Client: The target is a winged helix-turn-helix transcriptional regulator from Alphaproteobacteria, and the sequence may be one domain of it.
Target sequence: MSDKPSASAIDAWSRLVRAEQALLSRVEDDLKREGLPPLAWYDMLYELDQAPEGMLRQAAVQEHMLLAQYNLCRLVDRLEREGLVERRTCPEDARSNVLIITEAGRKLRARMWPAYGRAIEAHLGRRLSREDAERLAAILGKLLPSKPEE
Starting binder, a minibinder of 94 residues: SSAEEVARRLAEEFRREARRAGVPDEEIEEMARLLEEAFVAGGFLEFADALNRVHRRVRRRFPDDPEVLRTVKEQLHNFFVSFMPLYEARLRAQ

The predicted pose of the binder on its target:
Amino acid sequence: MSDKPSASAIDAWSRLVRAEQALLSRVEDDLKREGLPPLAWYDMLYELDQAPEGMLRQAAVQEHMLLAQYNLCRLVDRLEREGLVERRTCPEDARSNVLIITEAGRKLRARMWPAYGRAIEAHLGRRLSREDAERLAAILGKLLPSKPEE
Amino acid sequence: SSAEEVARRLAEEFRREARRAGVPDEEIEEMARLLEEAFVAGGFLEFADALNRVHRRVRRRFPDDPEVLRTVKEQLHNFFVSFMPLYEARLRAQ
Repeated sequence: MSDKPSASAIDAWSRLVRAEQALLSRVEDDLKREGLPPLAWYDMLYELDQAPEGMLRQAAVQEHMLLAQYNLCRLVDRLEREGLVERRTCPEDARSNVLIITEAGRKLRARMWPAYGRAIEAHLGRRLSREDAERLAAILGKLLPSKPEE
Repeated sequence: SSAEEVARRLAEEFRREARRAGVPDEEIEEMARLLEEAFVAGGFLEFADALNRVHRRVRRRFPDDPEVLRTVKEQLHNFFVSFMPLYEARLRAQ
């Protein structure tokens, strides 16, 4: 029995980390080039737009977002200042907020999608066959934690 | 109370519409109970969580069924529009 990682595990780890960083950087560059906000804005707006009534507890937004947000409060503050999200404090727990997407937020998310979609296709989709993309998603799924929807 | 009566009627309609859309009875009962309990409890945070949990459960269990997804979102909206006036009245009474 060995505690040492296999060569294939090391190789997979290295390629995963490098690929994630390179792909995210290229997607962000494409959005910037088109004068659009960072991907994190799309990520939050998407999760709120999908949610019933366009609303989620702030903690739930963090859990659902694709991108880890080291400073979620700053992102929320920025989107609120831009009129894309509203914040509702709750008297029963003053430290908890419900976030609600505005109509402007829905419009911005929708406007960003074509550029984001093109970037996904350009940097990932065109490099992989449909079959390979599906296989990759399945393989990566094995590495992700399963979280209850409760 | 009024909240309990409203929640009961909304949950009954949820059960009826979800069943018509093809949701299995076990799933229906679990979701209806969650919504009814959160509605009666009356806290906005818990209510928002309940709506989200039901929505995400339906998306996970029925990802390729737009009729189920549409039906459930419509029922969640019905809960929301009934909940908000009751919640707001409670805040004014404080």

Consultant: Every structure here is modelled, and every effect on binding is a computed judgement, drawn from how a structure prediction model scored the interface, not from a measurement.

Client: The starting binder is the reference, then. What happens with Asp49Ala/Leu51Tyr, both in the binder's third helix?

Consultant: The design ranks far worse, so the reference is unchanged. In the reference, the binder's Asp49 forms a salt bridge with the target's Arg57, on a strand, and Leu51 rests against the target's Pro52, in a loop. With both edits in place, the model can't settle on a dependable placement for either new side chain. Alanine has no charge to offer Arg57, which probably hurts, but the pair doesn't show how much of the drop belongs to each edit.

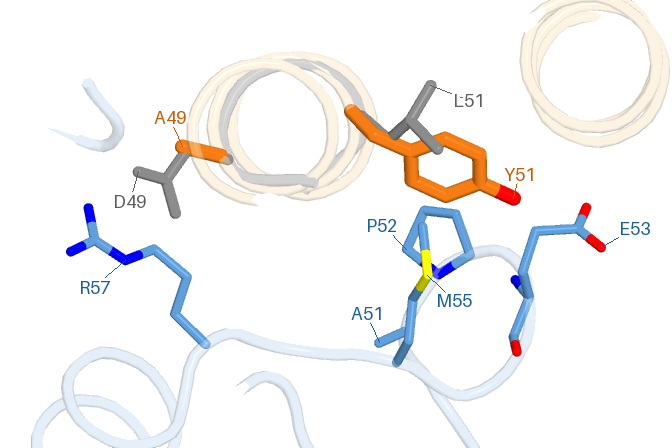
Asp49Ala/Leu51Tyr laid onto the earlier design's pose, with the old side chains gray, the new ones orange and the target's Ala51, Pro52, Glu53, Met55 and Arg57 blue. In every panel, a dashed line is a polar contact in that particular model; the discussion ignores those that don't recur across predictions.

Client: Next is a single edit in the binder's fourth helix, Phe80Leu.

Consultant: This one ranks far worse too, and Phe80 stays in the reference. The phenylalanine lies against two target residues, Glu53 and Met55. Leucine still meets Glu53 but loses Met55. Away from the edit, the binder's Arg53 also gives up its contact with the target's Glu150. A likely reason is that leucine, though greasy, is smaller and lacks the flat aromatic ring that covers Met55. Because the edit stands alone, the predicted loss can be put down to it.

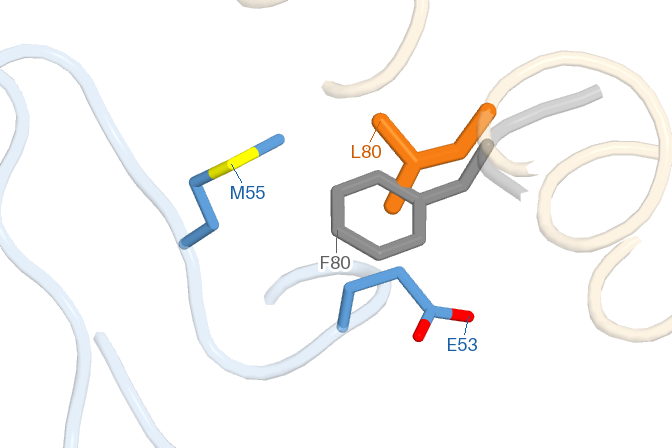
Phe80Leu beside the target's Glu53 and Met55.

Client: How about Leu45Glu/Leu91Trp?

Consultant: It ranks worse, and the reference keeps both leucines. Leu45, in the third helix, sits among the target's Arg57, Cys90, Asp93 and Ser96. Glutamate there gains a salt bridge with Arg57 and a hydrogen bond to Ser96, but it also brings a negative charge close to Asp93 and no longer touches Cys90. That repulsion may outweigh the new polar contacts. In the fourth helix, Trp91 meets the target's Pro91 just as Leu91 did. Elsewhere, the binder's Tyr87 loses its hydrogen bond to the target's Glu92. The edits came together, so neither can be blamed alone.

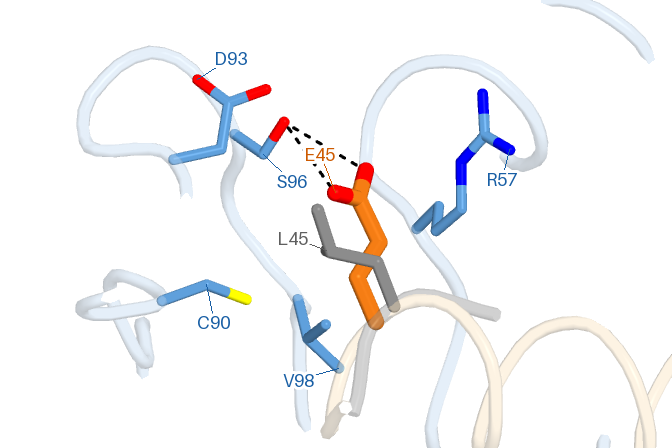
Leu45Glu near the target's Arg57, Cys90, Asp93, Ser96 and Val98.

Client: Asp49 and Leu51 again, this time as Asp49Phe/Leu51Ile?

Consultant: The design ranks worse, and the reference holds. Phe49 touches the target's Arg57 and Val98 but can't replace the salt bridge that Asp49 made with Arg57. Ile51 keeps Pro52 and adds the target's Met55. Nearby, Phe44 of the binder loses Cys90 and its backbone hydrogen bond to Glu92. The lost charge pairing is a plausible cause, since greasy contacts are gained at both edited positions and the design still falls. The two edits remain unseparated, though.

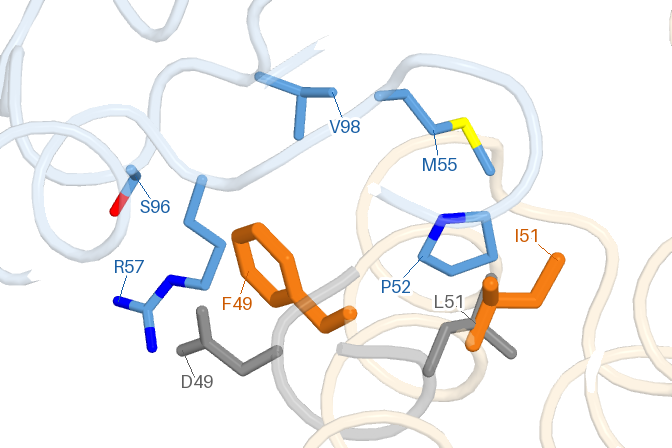
Asp49Phe/Leu51Ile near the target's Pro52, Met55, Arg57, Ser96 and Val98.

Client: And Phe44His/Arg59Thr, both in the third helix?

Consultant: That ranks worse, so neither edit is kept. Phe44 lies over the target's Met55, Arg88, Cys90 and Val98, and its backbone hydrogen-bonds to Glu92. The histidine side chain instead hydrogen-bonds to the backbone of the target's Arg88 and Ser96, and touches Arg88, Thr89 and Val98. Met55, Cys90 and the Glu92 bond are lost at this position. Histidine is more polar than phenylalanine, so it is probably a poorer match for this largely greasy patch. Arg59 had only a marginal contact with the target's Gln50, and Thr59 has no steady one, but its share of the result is unknown.

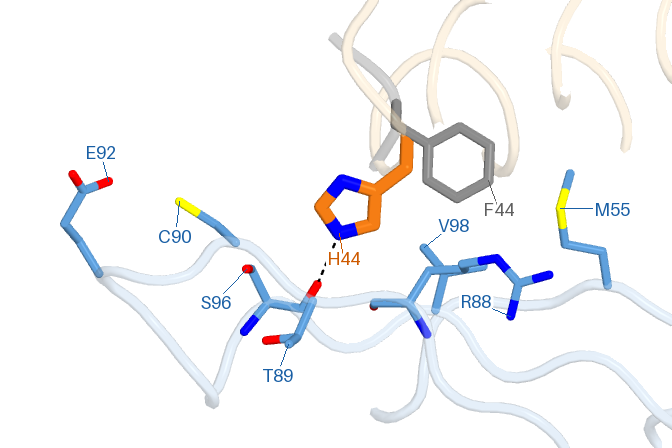
Phe44His near the target's Met55, Arg88, Thr89, Cys90, Glu92, Ser96 and Val98.

Client: Then Phe44Leu, on its own?

Consultant: This design ranks better and becomes the new reference, carrying Leu44 forward. Leucine still covers the target's Arg88, Cys90 and Val98, and the backbone hydrogen bond to Glu92 remains. It gives up Met55, but the binder's Phe47 and Ala48 now meet that methionine. Two contacts at the edge go: Arg53 with Glu150, and Arg56 with His64. One reading is that a smaller side chain, still greasy, suits the patch while leaving Met55 to its neighbors.

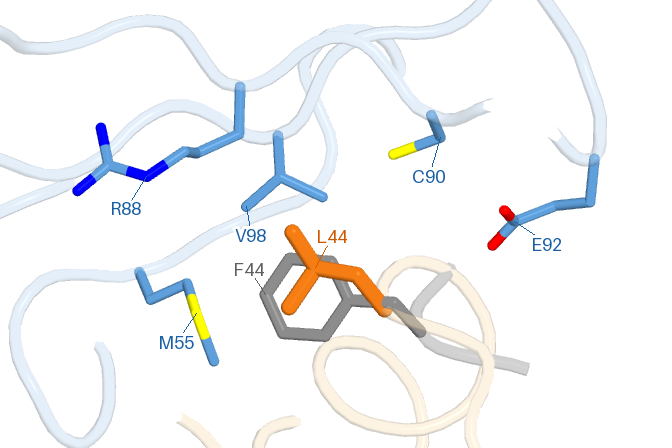
Phe44Leu near the target's Met55, Arg88, Cys90, Glu92 and Val98.

Client: From that reference, what does Leu51Arg/Leu76Val do?

Consultant: It ranks far worse, and the reference stands. Leu51 in the third helix and Leu76 in the fourth both rest against the target's Pro52. In the edited design, neither Arg51 nor Val76 has a placement the model trusts. Arginine puts a positive charge where a greasy side chain had met a proline, which is a likely source of trouble. Valine is a milder change, but the pair can't clear it.

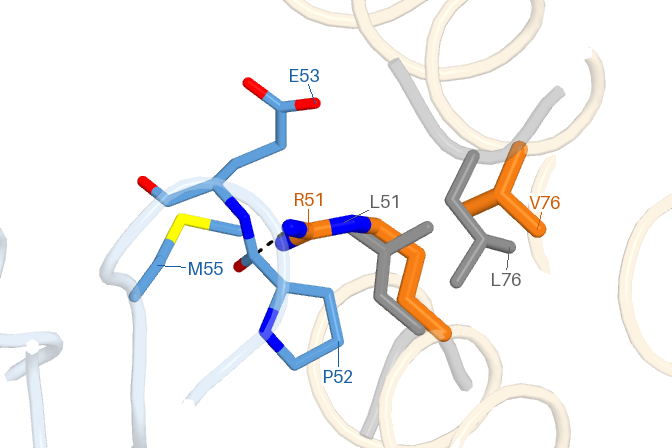
Leu51Arg/Leu76Val near the target's Pro52, Glu53 and Met55.

Client: Leu51Tyr returns, now as Leu51Tyr/Arg60Ser. Where does it rank?

Consultant: Far worse than the reference, which is kept. The modelled contacts don't explain this. Tyr51 touches the target's Pro52, Glu53 and Met55, and its side chain hydrogen-bonds to the backbone of Pro52, more than Leu51 managed. On the other side of the ledger, Ser60 loses Arg60's contact with the target's Glu150, and Ala48 loses Met55. Tyrosine's extra bulk may be awkward here, but that is only a guess, and Arg60Ser could have contributed.

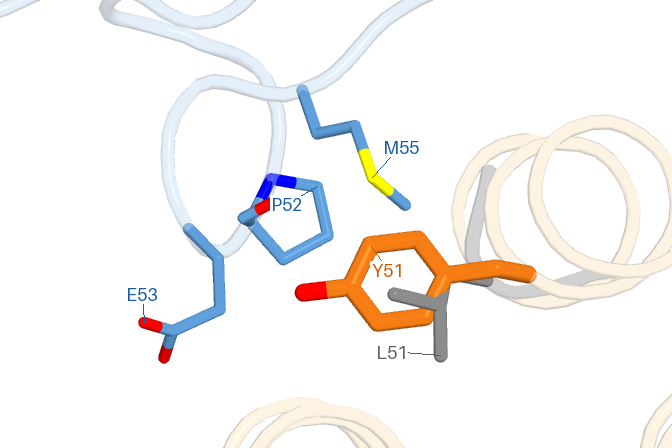
Leu51Tyr near the target's Pro52, Glu53 and Met55.

Client: What about the fourth-helix pair His77Asn/Phe80Tyr?

Consultant: It ranks about level with the reference, so it isn't adopted. Asn77 keeps both the hydrogen bond and the contact that His77 makes with the target's Glu53. Tyr80 keeps Phe80's two neighbors, Glu53 and Met55. Tyrosine retains the aromatic ring, which probably explains why it holds Met55. The binder's His55 also gains a side-chain hydrogen bond to the backbone of the target's Gln50, with no visible benefit to the ranking.

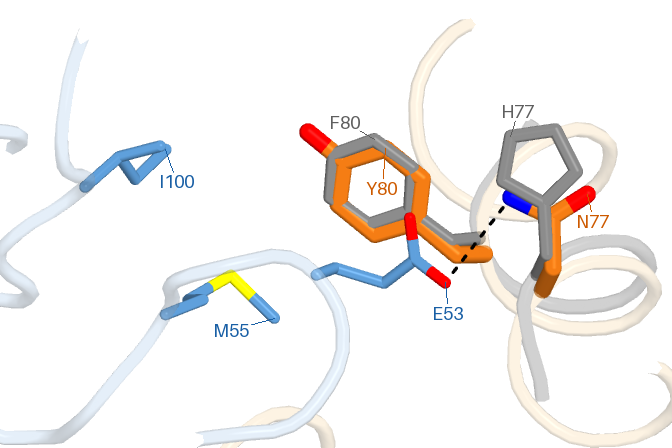
His77Asn/Phe80Tyr near the target's Glu53, Met55 and Ile100.

Client: Now two charge reversals, Arg56Glu/Glu88Lys.

Consultant: There is no real change in rank, and the reference keeps its original charges. On paper both swaps look unfavorable. Arg56, in the third helix, forms a salt bridge with the target's Glu150, and Glu56 has no steady contact at all. In the fourth helix, Glu88 only grazes the target's Arg88, while Lys88 sets a like charge beside it. The flat result suggests that these charges count for little in the prediction, although opposing effects can't be excluded in a pair.

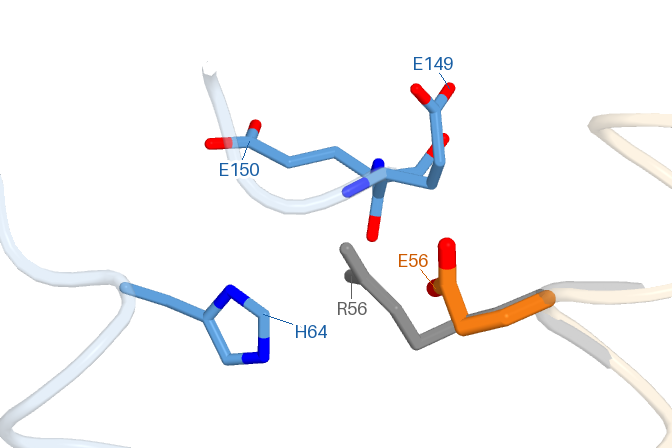
Arg56Glu near the target's His64, Glu149 and Glu150.

Client: Leu76Tyr, a single edit?

Consultant: The design ranks about the same, and Leu76 remains in the reference. Like the leucine, the tyrosine rests against the target's Pro52. Two contacts appear elsewhere: Leu44 reaches Met55, and the side chain of His55 hydrogen-bonds to the backbone of Gln50. An aromatic ring can lie against proline much as a leucine can, which may be why the swap is tolerated.

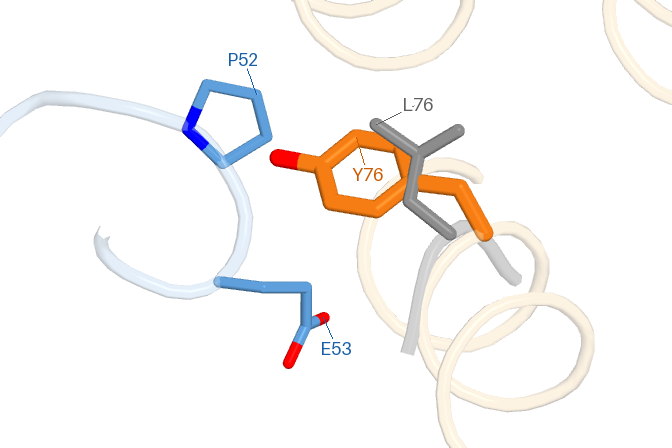
Leu76Tyr near the target's Pro52 and Glu53.

Client: And Leu45Ile?

Consultant: It ties with the reference, which keeps Leu45. Isoleucine meets the same three target residues as the leucine does here: Arg57, Cys90 and Ser96. The backbone hydrogen bond from position 45 to the target's Glu92 is gone, and the binder's Glu46 now sits close to that same like-charged residue. Arg56, meanwhile, regains His64. Isoleucine and leucine are close in size and greasiness, so an even result is unsurprising.

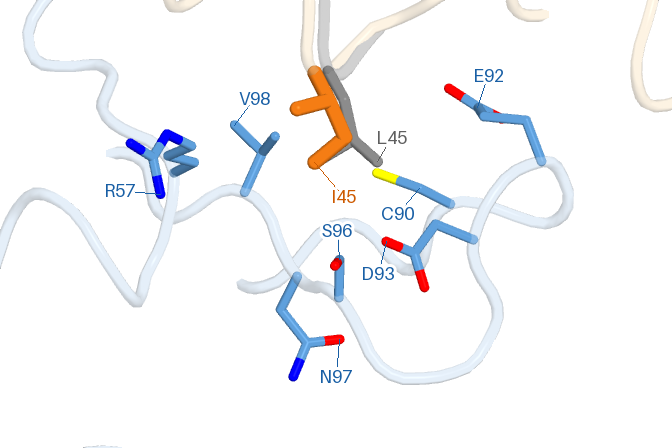
Leu45Ile near the target's Arg57, Cys90, Glu92, Asp93, Ser96, Asn97 and Val98.

Client: Next, Arg53Thr/Arg59Lys in the third helix.

Consultant: This ranks better and becomes the new reference, so Thr53 and Lys59 join Leu44. The contacts don't explain the gain. Arg53 had only a fleeting touch on the target's Glu150, and Thr53 has no steady contact. Arg59 had none, and Lys59 merely brushes Gln50. Both positions lie at the margin of the interface, and since they changed together, the credit can't be divided.

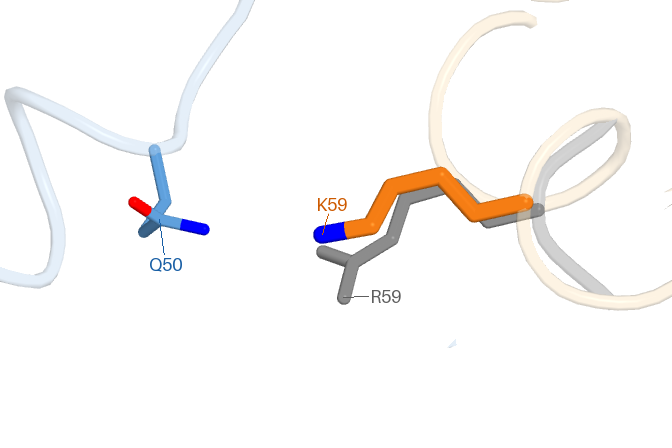
Arg59Lys near the target's Gln50.

Client: Against this reference, how does Phe80Tyr do alone?

Consultant: It ranks about the same, and Phe80 stays. Tyr80 again touches the target's Glu53 and Met55, exactly as the phenylalanine does. With no partner edit to cloud the picture, the aromatic ring looks like the feature that matters, and tyrosine's added hydroxyl seems to bring neither gain nor harm.

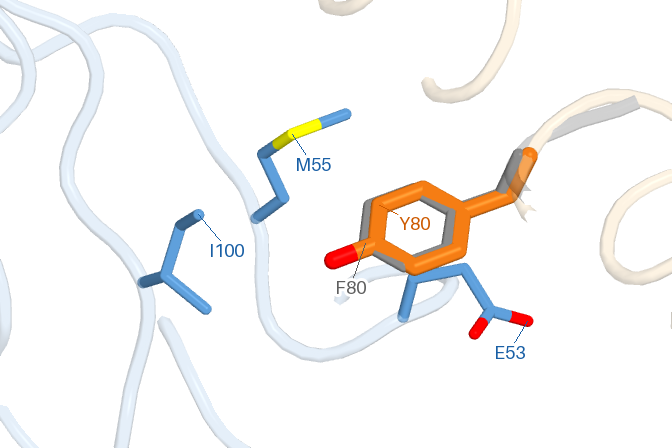
Phe80Tyr near the target's Glu53, Met55 and Ile100.

Client: Leu51Met/Phe80Tyr?

Consultant: Level once more, with no change to the reference. Met51 keeps the contact with the target's Pro52, and Tyr80 keeps Glu53 and Met55. Methionine is greasy and similar in size to leucine, so it probably meets the same need at position 51.

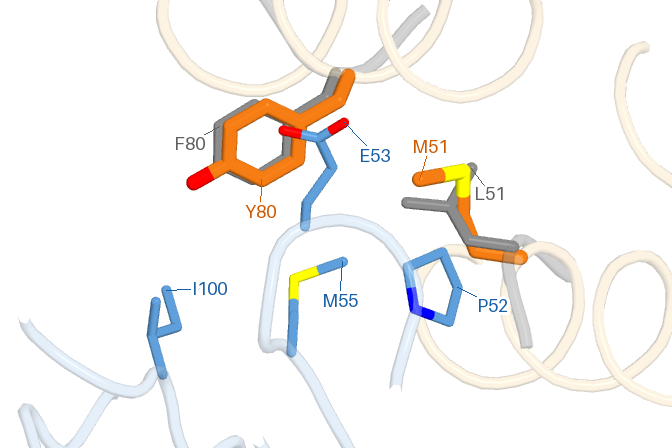
Leu51Met/Phe80Tyr near the target's Pro52, Glu53, Met55 and Ile100.

Client: And Ala48Tyr/His77Tyr?

Consultant: The design ranks far worse, and the reference is retained. Ala48, in the third helix, fits against the target's Met55 and Val98, while His77 bonds to and touches Glu53. Neither tyrosine gets a placement that can be relied on. Tyrosine is far bulkier than alanine, so crowding at position 48 is a reasonable suspicion, but His77Tyr may share the blame.

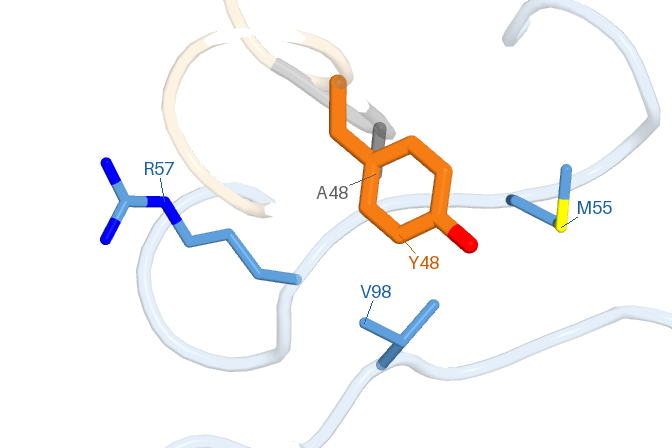
Ala48Tyr near the target's Met55, Arg57 and Val98.

Client: Which design stands at the end, and how does it differ from the start?

Consultant: The best is the reference carrying Phe44Leu, Arg53Thr and Arg59Lys. It ranks better than the starting binder, and its interface is modelled with confidence.
Final binder sequence: SSAEEVARRLAEEFRREARRAGVPDEEIEEMARLLEEAFVAGGLLEFADALNTVHRRVKRRFPDDPEVLRTVKEQLHNFFVSFMPLYEARLRAQ

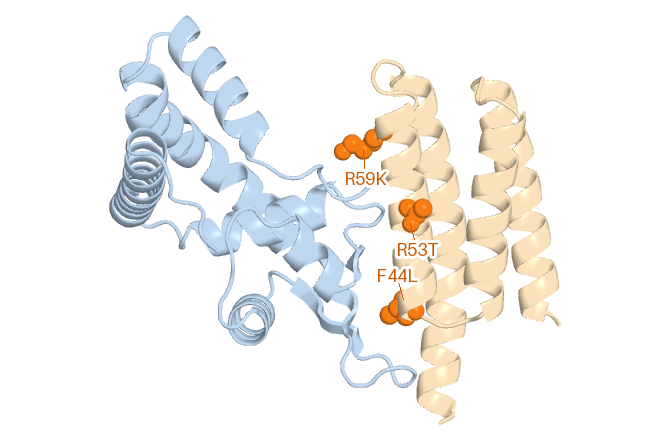
The whole final complex, with the target pale blue, the binder pale orange and the side chains that differ from the start shown as orange spheres.

Client: So what does this target want from a binder?

Consultant: The predictions favor a greasy third-helix face against the target's strands and the loop after Arg88. Position 44 does best with leucine; phenylalanine ranks lower, and histidine fell, though alongside Arg59Thr. Position 45 takes leucine or isoleucine, and glutamate near Asp93 looks risky. Alanine at 48 is the safe choice beside Met55 and Val98. Phe47 also meets Met55 but was never varied.

Keep Asp49 for its salt bridge with Arg57. Both designs that lost it fell, though each also changed Leu51. At 51, leucine or methionine suits Pro52, while arginine and tyrosine appeared only in designs that ranked far worse, always with a partner edit.

In the fourth helix, position 80 needs an aromatic ring over Met55: phenylalanine and tyrosine serve equally, and leucine alone is costly. Position 76 accepts leucine or tyrosine against Pro52. At 77, histidine or asparagine can hydrogen-bond to Glu53.

The charges at 56 and 88 seem to matter less, and changes at 53 and 59 can help for reasons the contacts don't reveal. Above all, avoid judging an edit by its number of new contacts: Tyr51 gained several, in a design predicted to be far worse.